The target is a cupin from Actinomycetota: MLIDFNAIRETVVPGMNDGEGVVGARMQVNDSGRFVLTRIPSGSSIGVHEQRTSDDINYVISGTGIAVCDGTRENLVPGVCHVCPTGSSHSIVNTGTDDLLLFTFVAAG

The starting binder is a nanobody: QVQLVESGGALVQPGGSLRLSCAASGFLRRNPVGRWYRQAPGKEREWVAGMYPRYDYTSYEDSVKGRFTISRDDARNTVYLQMNSLKPEDTAVYYCNVLSRREYWGQGTQVTVSS

A model of the two together, with the target as the first chain:
Amino acid sequence: MLIDFNAIRETVVPGMNDGEGVVGARMQVNDSGRFVLTRIPSGSSIGVHEQRTSDDINYVISGTGIAVCDGTRENLVPGVCHVCPTGSSHSIVNTGTDDLLLFTFVAAG
Amino acid sequence: QVQLVESGGALVQPGGSLRLSCAASGFLRRNPVGRWYRQAPGKEREWVAGMYPRYDYTSYEDSVKGRFTISRDDARNTVYLQMNSLKPEDTAVYYCNVLSRREYWGQGTQVTVSS
Repeated sequence: MLIDFNAIRETVVPGMNDGEGVVGARMQVNDSGRFVLTRIPSGSSIGVHEQRTSDDINYVISGTGIAVCDGTRENLVPGVCHVCPTGSSHSIVNTGTDDLLLFTFVAAG
Repeated sequence: QVQLVESGGALVQPGGSLRLSCAASGFLRRNPVGRWYRQAPGKEREWVAGMYPRYDYTSYEDSVKGRFTISRDDARNTVYLQMNSLKPEDTAVYYCNVLSRREYWGQGTQVTVSS
């Protein structure tokens, strides 16, 4: 099975989880879970939220930013993977000047 | 509906200091993102500094690190840029930018650093 994010229309969500600006998402859901190409424009954020059922896995494709996970700041650069474990809370902020582009996966519970 | 007004731009000698202010009027959610940009003549607008109060984070363009400090007064809805050790290369129009659910820009304030 192939998921081609280029074939999925982007949904733009203002104030995701009470964050700043907007977040763009191209999403496919199947029995394995939720697959997302996540785009966070400069200064925008996914606000603080708890992972209640599954880990939130975010691989950084391009751009820079920070994640804050249970109060701990993590620097996001291309090639790192931010994981918010089930039961933890996190936010993701684009502190750079270019789009922060993530591959996001949330496993089916 | 939100308006940003910058002030504090002036003519200063190299090595001098200035403090820019950006006052917001209208309704903003608490602790929005505050940023400063600048545009020198004949150049594109460039990012200078940003603060992310909800995340207790600040960042600076490399050429201003250690000389410029961004800050905020929540009671006055004002973002500041303290500029120390000014150089002729810092000559530009400085723009305030505030990001909440929407992005807002000020009209700019001129900073000129010249002997």

The site spans target loop residues G15, D18 to G21, S42, G47 and T95 to T97, and strand residues P14, G43, S45, I66, V68, R73, S91, V93 and N94. Numbering is sequential along each chain, including the nanobody. All structures and binding effects here are computed rather than measured, and may be mistaken. Each round makes swaps in the incumbent, the best binder so far.

## Round 1: two arginines

Problem: What do R35A in CDR1 and R54K in CDR2 do together?

Solution: They are predicted to weaken binding greatly. Binder R35 hydrogen-bonds to target S42, while binder R54 forms salt bridges with target D18 and E20. Alanine cannot replace those bonds, and lysine keeps the charge with less reach. The variant has no reliable pose, and either swap could be responsible.

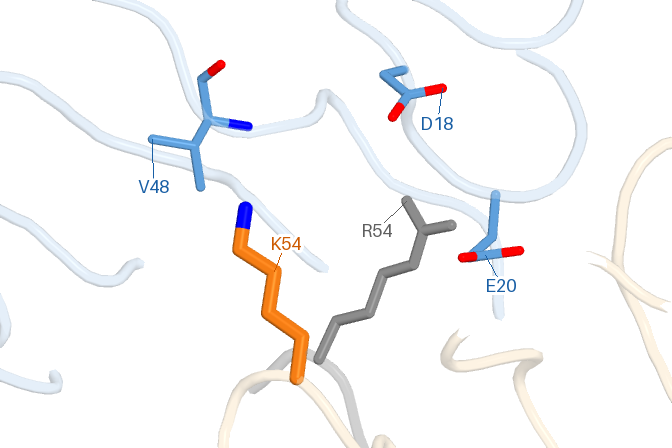
R54K laid onto the earlier pose near target D18 and E20, with the old side chain gray, the new one orange and target residues blue. Only one of the repeated predictions is pictured each time, with dashes for its possible hydrogen bonds; the text follows the consensus of the predictions, so the two can differ.

## Round 2: CDR2 rings

Problem: How does the binder fare with Y55F and Y57W?

Solution: The pair is predicted to impair binding. Binder Y55 hydrogen-bonds to target S45 and rests on S91 and V93, while binder Y57 lies against target I66, R73 and T95. The missing hydroxyl or the bulkier tryptophan may be at fault, but the variant's placement is too uncertain to tell.

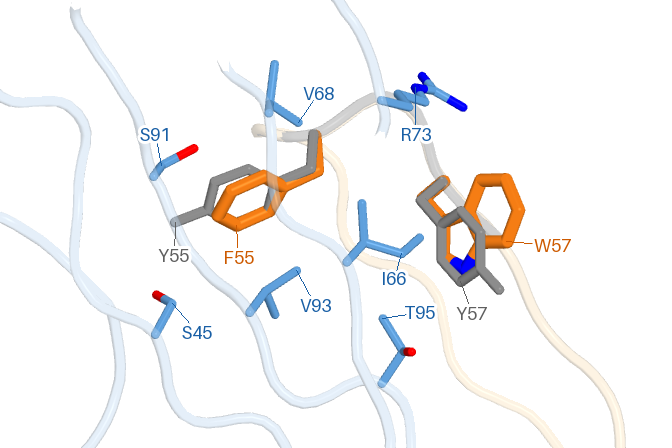
Y55F and Y57W with target S45, I66, R73, S91, V93 and T95.

## Round 3: positions 55 and 57

Problem: What about Y55R with Y57F?

Solution: This combination is predicted to weaken binding sharply, and no dependable pose emerges. Arginine replaces a flat ring with a flexible, charged chain, which may suit target V93 poorly. Position 57 also loses its hydroxyl, so the blame cannot be assigned.

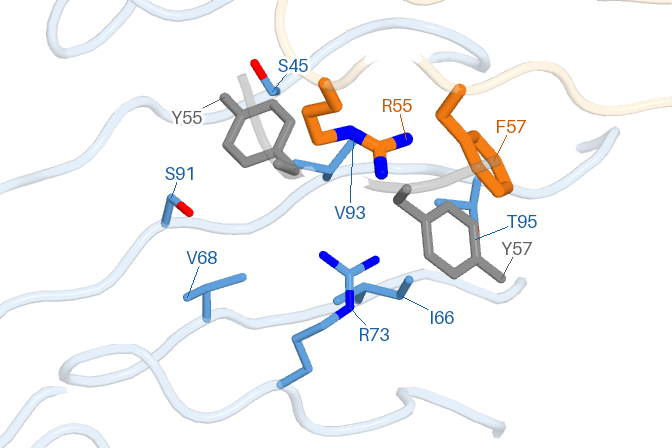
Y55R and Y57F with target S45, I66, R73, S91, V93 and T95.

## Round 4: within CDR1

Problem: What follows from P32S and R35A?

Solution: Together they are predicted to impair binding severely. Binder P32 only grazes target E20, though its rigidity may shape the loop. R35A again removes the side chain that bonds to target S42. With no trustworthy pose, that shared swap is a suspect rather than a proven cause.

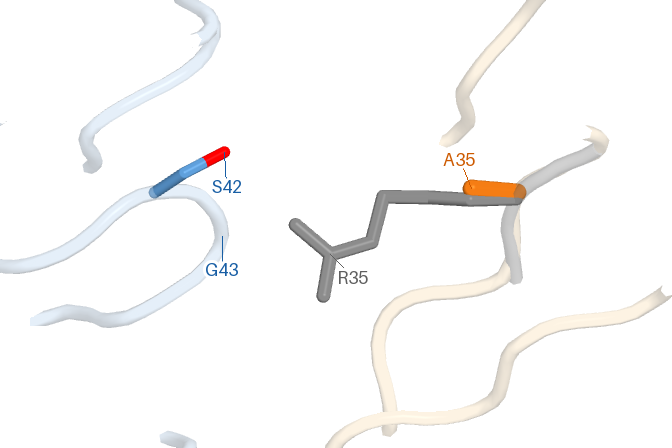
R35A laid onto the earlier pose near target S42 and G43.

## Round 5: position 57

Problem: What does Y57Q do alone?

Solution: It is predicted to weaken binding greatly. The binder's tyrosine covers target I66, R73 and T95, and the glutamine variant cannot be placed with confidence. A narrow, polar side chain probably cannot replace the ring's broad packing surface.

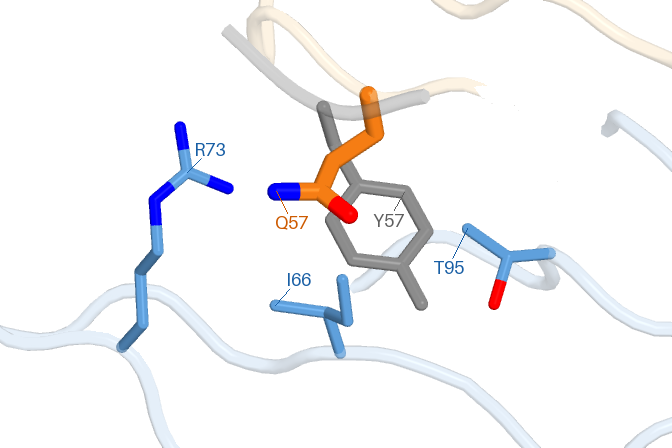
Y57Q with target I66, R73 and T95.

## Round 6: changing charge

Problem: How do R54D and the CDR3 swap R101Y affect the binder?

Solution: They are predicted to impair binding heavily. Both binder arginines pair with target D18, and R54 also pairs with E20. Aspartate would bring a negative charge to this acidic loop, so repulsion is plausible, but the pose is unresolved and neither swap is isolated.

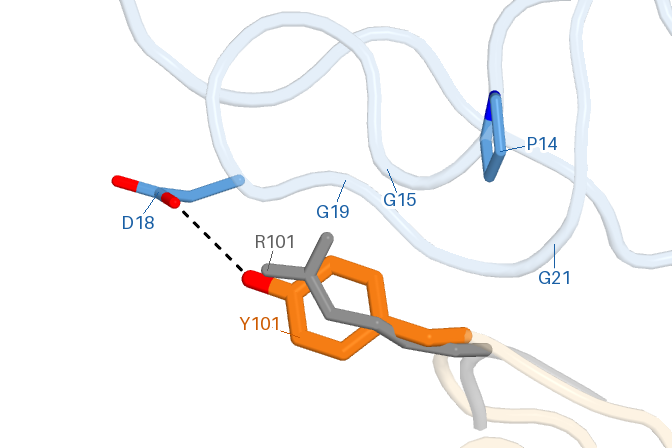
R101Y with target P14, G15, D18, G19 and G21.

## Round 7: lysine and glutamine

Problem: What happens with Y55K and R101Q?

Solution: The swaps are predicted to weaken binding by a wide margin. They remove the binder's ring over target S91 and V93 and one of its charges at target D18. No credible pose shows which loss matters more.

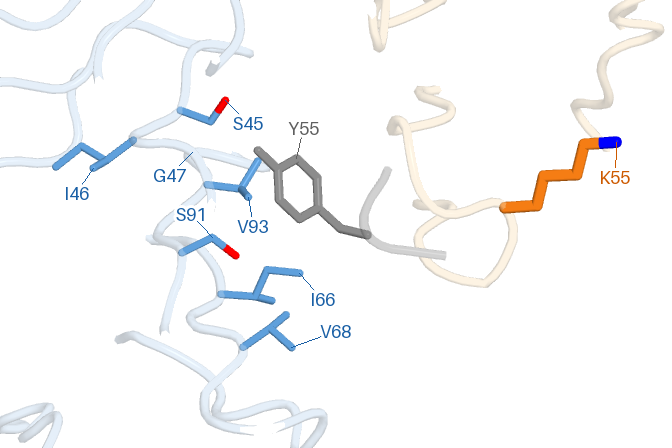
Y55K laid onto the earlier pose near target S45, S91 and V93.

## Round 8: position 101

Problem: What does R101I do by itself?

Solution: It is predicted to leave binding about the same. The salt bridge to target D18 disappears, and isoleucine merely brushes target P14, G15 and G21, while binder Y55 gains a hydrogen bond to target E20. The bridge seems dispensable, perhaps because binder R29 and R54 also serve D18. This points toward the swaps at 54 and 55 in rounds 6 and 7. The starting design remains the incumbent.

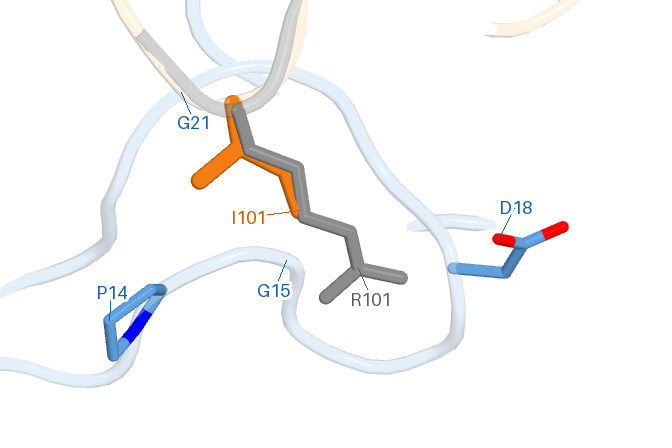
R101I with target P14, G15, D18 and G21.

## Round 9: position 52

Problem: How does Y52F in CDR2 change things?

Solution: This swap is predicted to strengthen binding greatly, and the variant becomes the incumbent. Phenylalanine keeps the contacts with target V93 and T95 and adds G43 and N94, although binder Y55 loses its bond to target S45. The old hydroxyl has no hydrogen-bond partner on the target, so removing it may let the ring settle closer without burying an unsatisfied polar group.

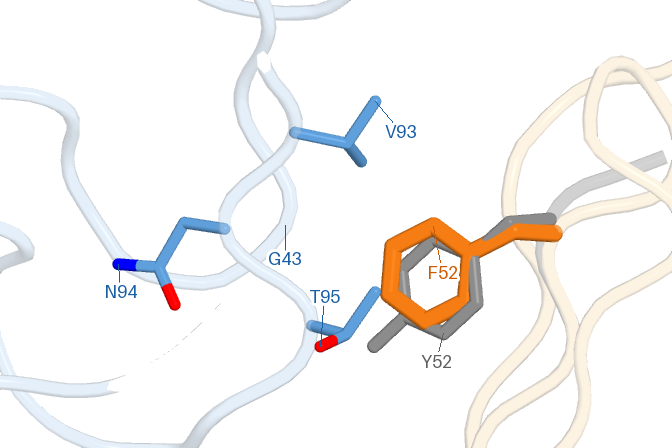
Y52F with target G43, V93, N94 and T95.

## Round 10: position 35

Problem: What is the effect of R35N?

Solution: On its own, it is predicted to impair binding severely, leaving no reliable pose. Asparagine can donate hydrogen bonds, but is probably too short to reach target S42 as arginine does. That reading also fits both R35A variants.

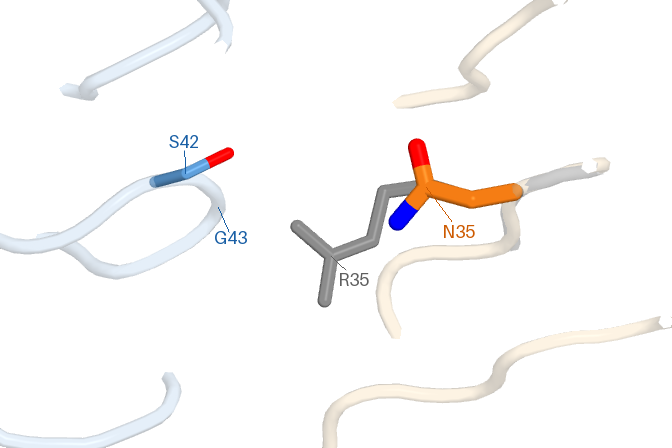
R35N laid onto the earlier pose near target S42 and G43.

## Round 11: alanine and lysine

Problem: How do Y55A and R101K compare with the incumbent?

Solution: They are predicted to weaken binding. Binder A55 keeps a backbone hydrogen bond to target R73 but loses V93, and binder F52 loses target G43. K101 gives up the contacts with target G15 and D18, only skimming E20 and G21. Given round 8, the missing ring is the likelier cause.

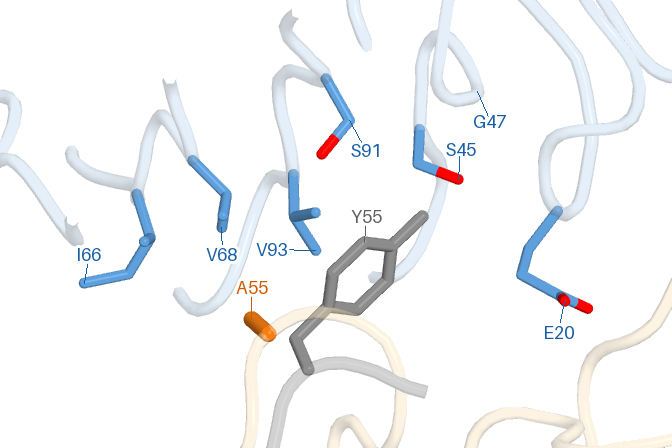
Y55A with target E20, S45, S91 and V93.

## Round 12: branching in CDR3

Problem: What do L99I and S100T do together?

Solution: The pair is predicted to improve binding, and both swaps join the incumbent. Binder I99 still meets target E20 and G43, though no longer G21, and T100 preserves the backbone-to-backbone hydrogen bond with target G21. These contacts do not explain the gain. Both new side chains branch close to the backbone, which may steady the loop.

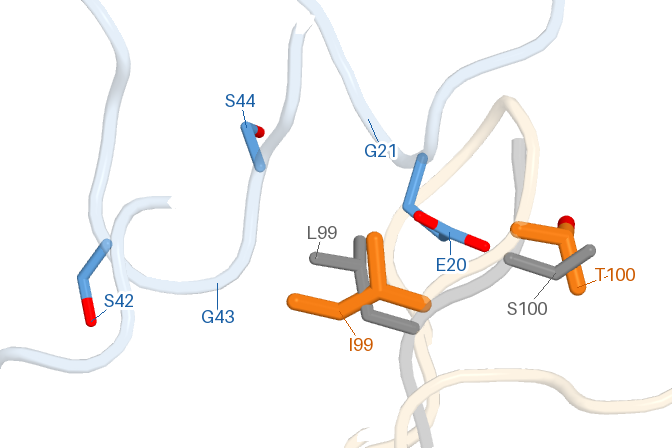
L99I and S100T with target E20, G21 and G43.

## Round 13: back to position 52

Problem: What happens with F52I?

Solution: It is predicted to weaken binding greatly. Isoleucine retains target V93 and T95 but misses G43 and N94. Binder Y55 gains target V68 and a bond to S91, yet binder R54 loses its packing against target E20, D56 its backbone bond to R73, and Y57 its contact with I66. The flat ring apparently helps seat the whole of CDR2.

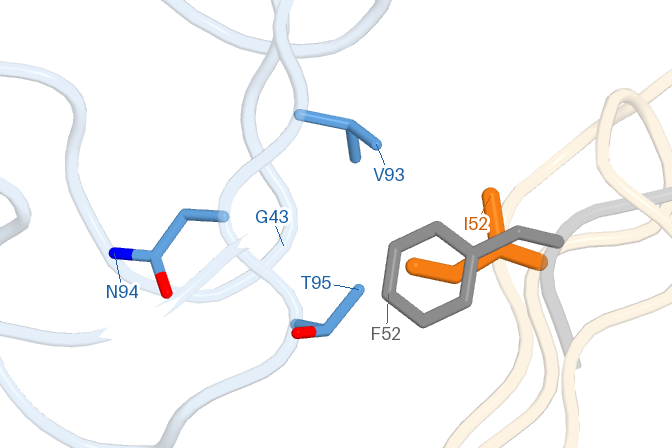
F52I with target G43, V93, N94 and T95.

## Round 14: CDR1 and CDR3

Problem: How does the binder respond to N31F and R101P?

Solution: These swaps are predicted to impair binding. Binder position 31 grazes target E20 before and after. R101, by now only lightly touching target P14, G15 and G21, gives way to a proline modelled with a backbone hydrogen bond to G21. Target I66 passes from binder Y57 to Y55. The contacts offer no clear reason for the decline.

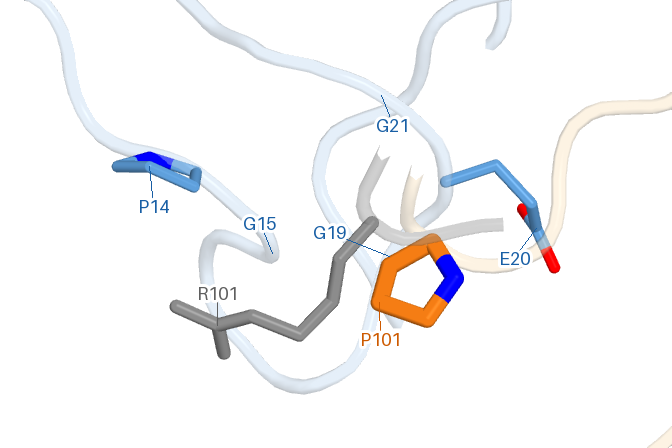
R101P with target P14, G15, E20 and G21.

## Round 15: position 33

Problem: What does V33L in CDR1 do?

Solution: The swap is predicted to weaken binding sharply. Binder V33 sits against target E20, and the leucine variant has no dependable pose. Leucine is longer and branches farther out, so it may crowd a snug spot.

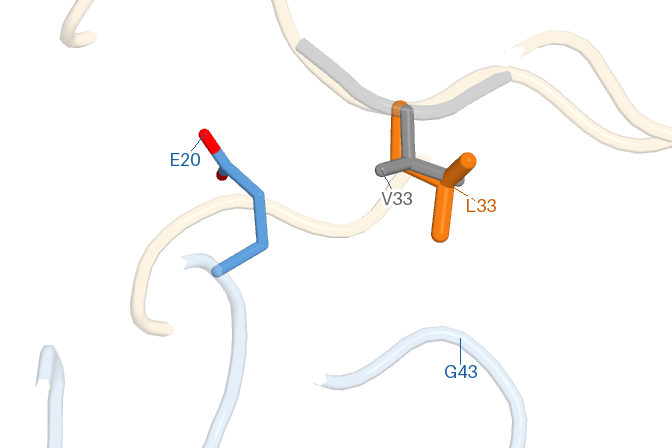
V33L with target E20 and G43.

## Round 16: serine and isoleucine

Problem: What results from R30S in CDR1 together with R101I?

Solution: They are predicted to strengthen binding, and both enter the incumbent. Binder position 30 has no lasting target contact either way, and I101 brushes the same residues as R101. Elsewhere, binder Y55 gains hydrogen bonds to target E20 and S45, suggesting an indirect effect. R101I alone was neutral in an earlier background, so neither swap can claim the credit.

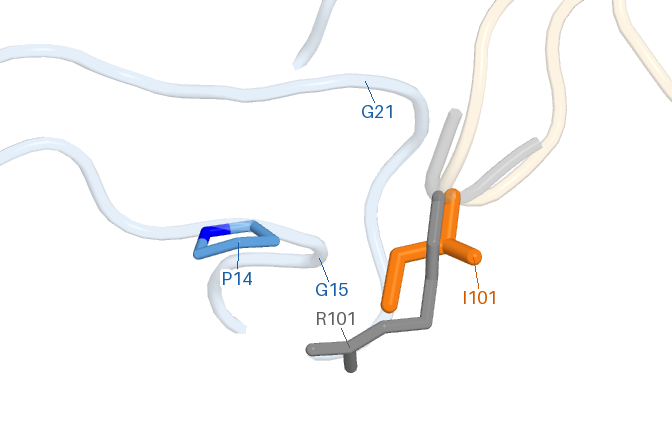
R101I with target P14, G15 and G21.

## Round 17: moving a hydroxyl

Problem: What do F52Y and Y55F do together?

Solution: The exchange is predicted to impair binding. Binder Y52 loses target G43, mirroring round 9. F55 rests on target S45, S91, I92 and V93, but lacks the hydrogen bonds to E20, S45 and R73. Both swaps may contribute, with the hydroxyl apparently more useful at 55 than at 52.

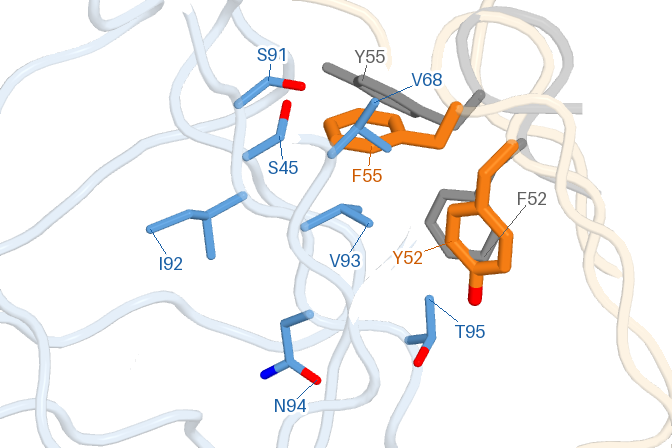
F52Y and Y55F with target S45, S91, I92, V93 and T95.

## What this target wants

The best design overall comes from round 16 and carries R30S, Y52F, L99I, S100T and R101I: QVQLVESGGALVQPGGSLRLSCAASGFLRSNPVGRWYRQAPGKEREWVAGMFPRYDYTSYEDSVKGRFTISRDDARNTVYLQMNSLKPEDTAVYYCNVITIREYWGQGTQVTVSS

It is predicted to bind far more strongly than the start, with a confidently modelled interface.

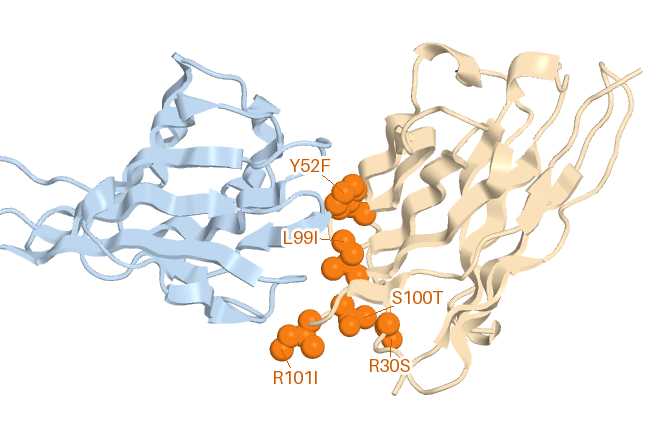
The whole final complex, with the target pale blue, the binder pale orange and side chains that differ from the start as orange spheres.

The predictions favor aromatic rings in CDR2: phenylalanine at binder position 52 over target G43, V93 and T95, tyrosine at 55 bonding to target E20 and S45, and tyrosine at 57 against target I66, R73 and T95. They favor a long hydrogen-bond donor, binder R35, at target S42, and the compact binder V33 beside target E20.

The acidic target loop is met by binder R29 and R54, although R29 is untested and R54 changes only in pairs. In CDR3, binder I99 and T100 are favored together, with the backbone of T100 holding target G21. Positions 30 and 101 need no positive charge.

The predictions argue against shortening binder R35, enlarging V33, restoring the hydroxyl at 52 or removing the rings at 52 and 57. Less firmly, they warn against replacing Y55 or placing an acid at 54.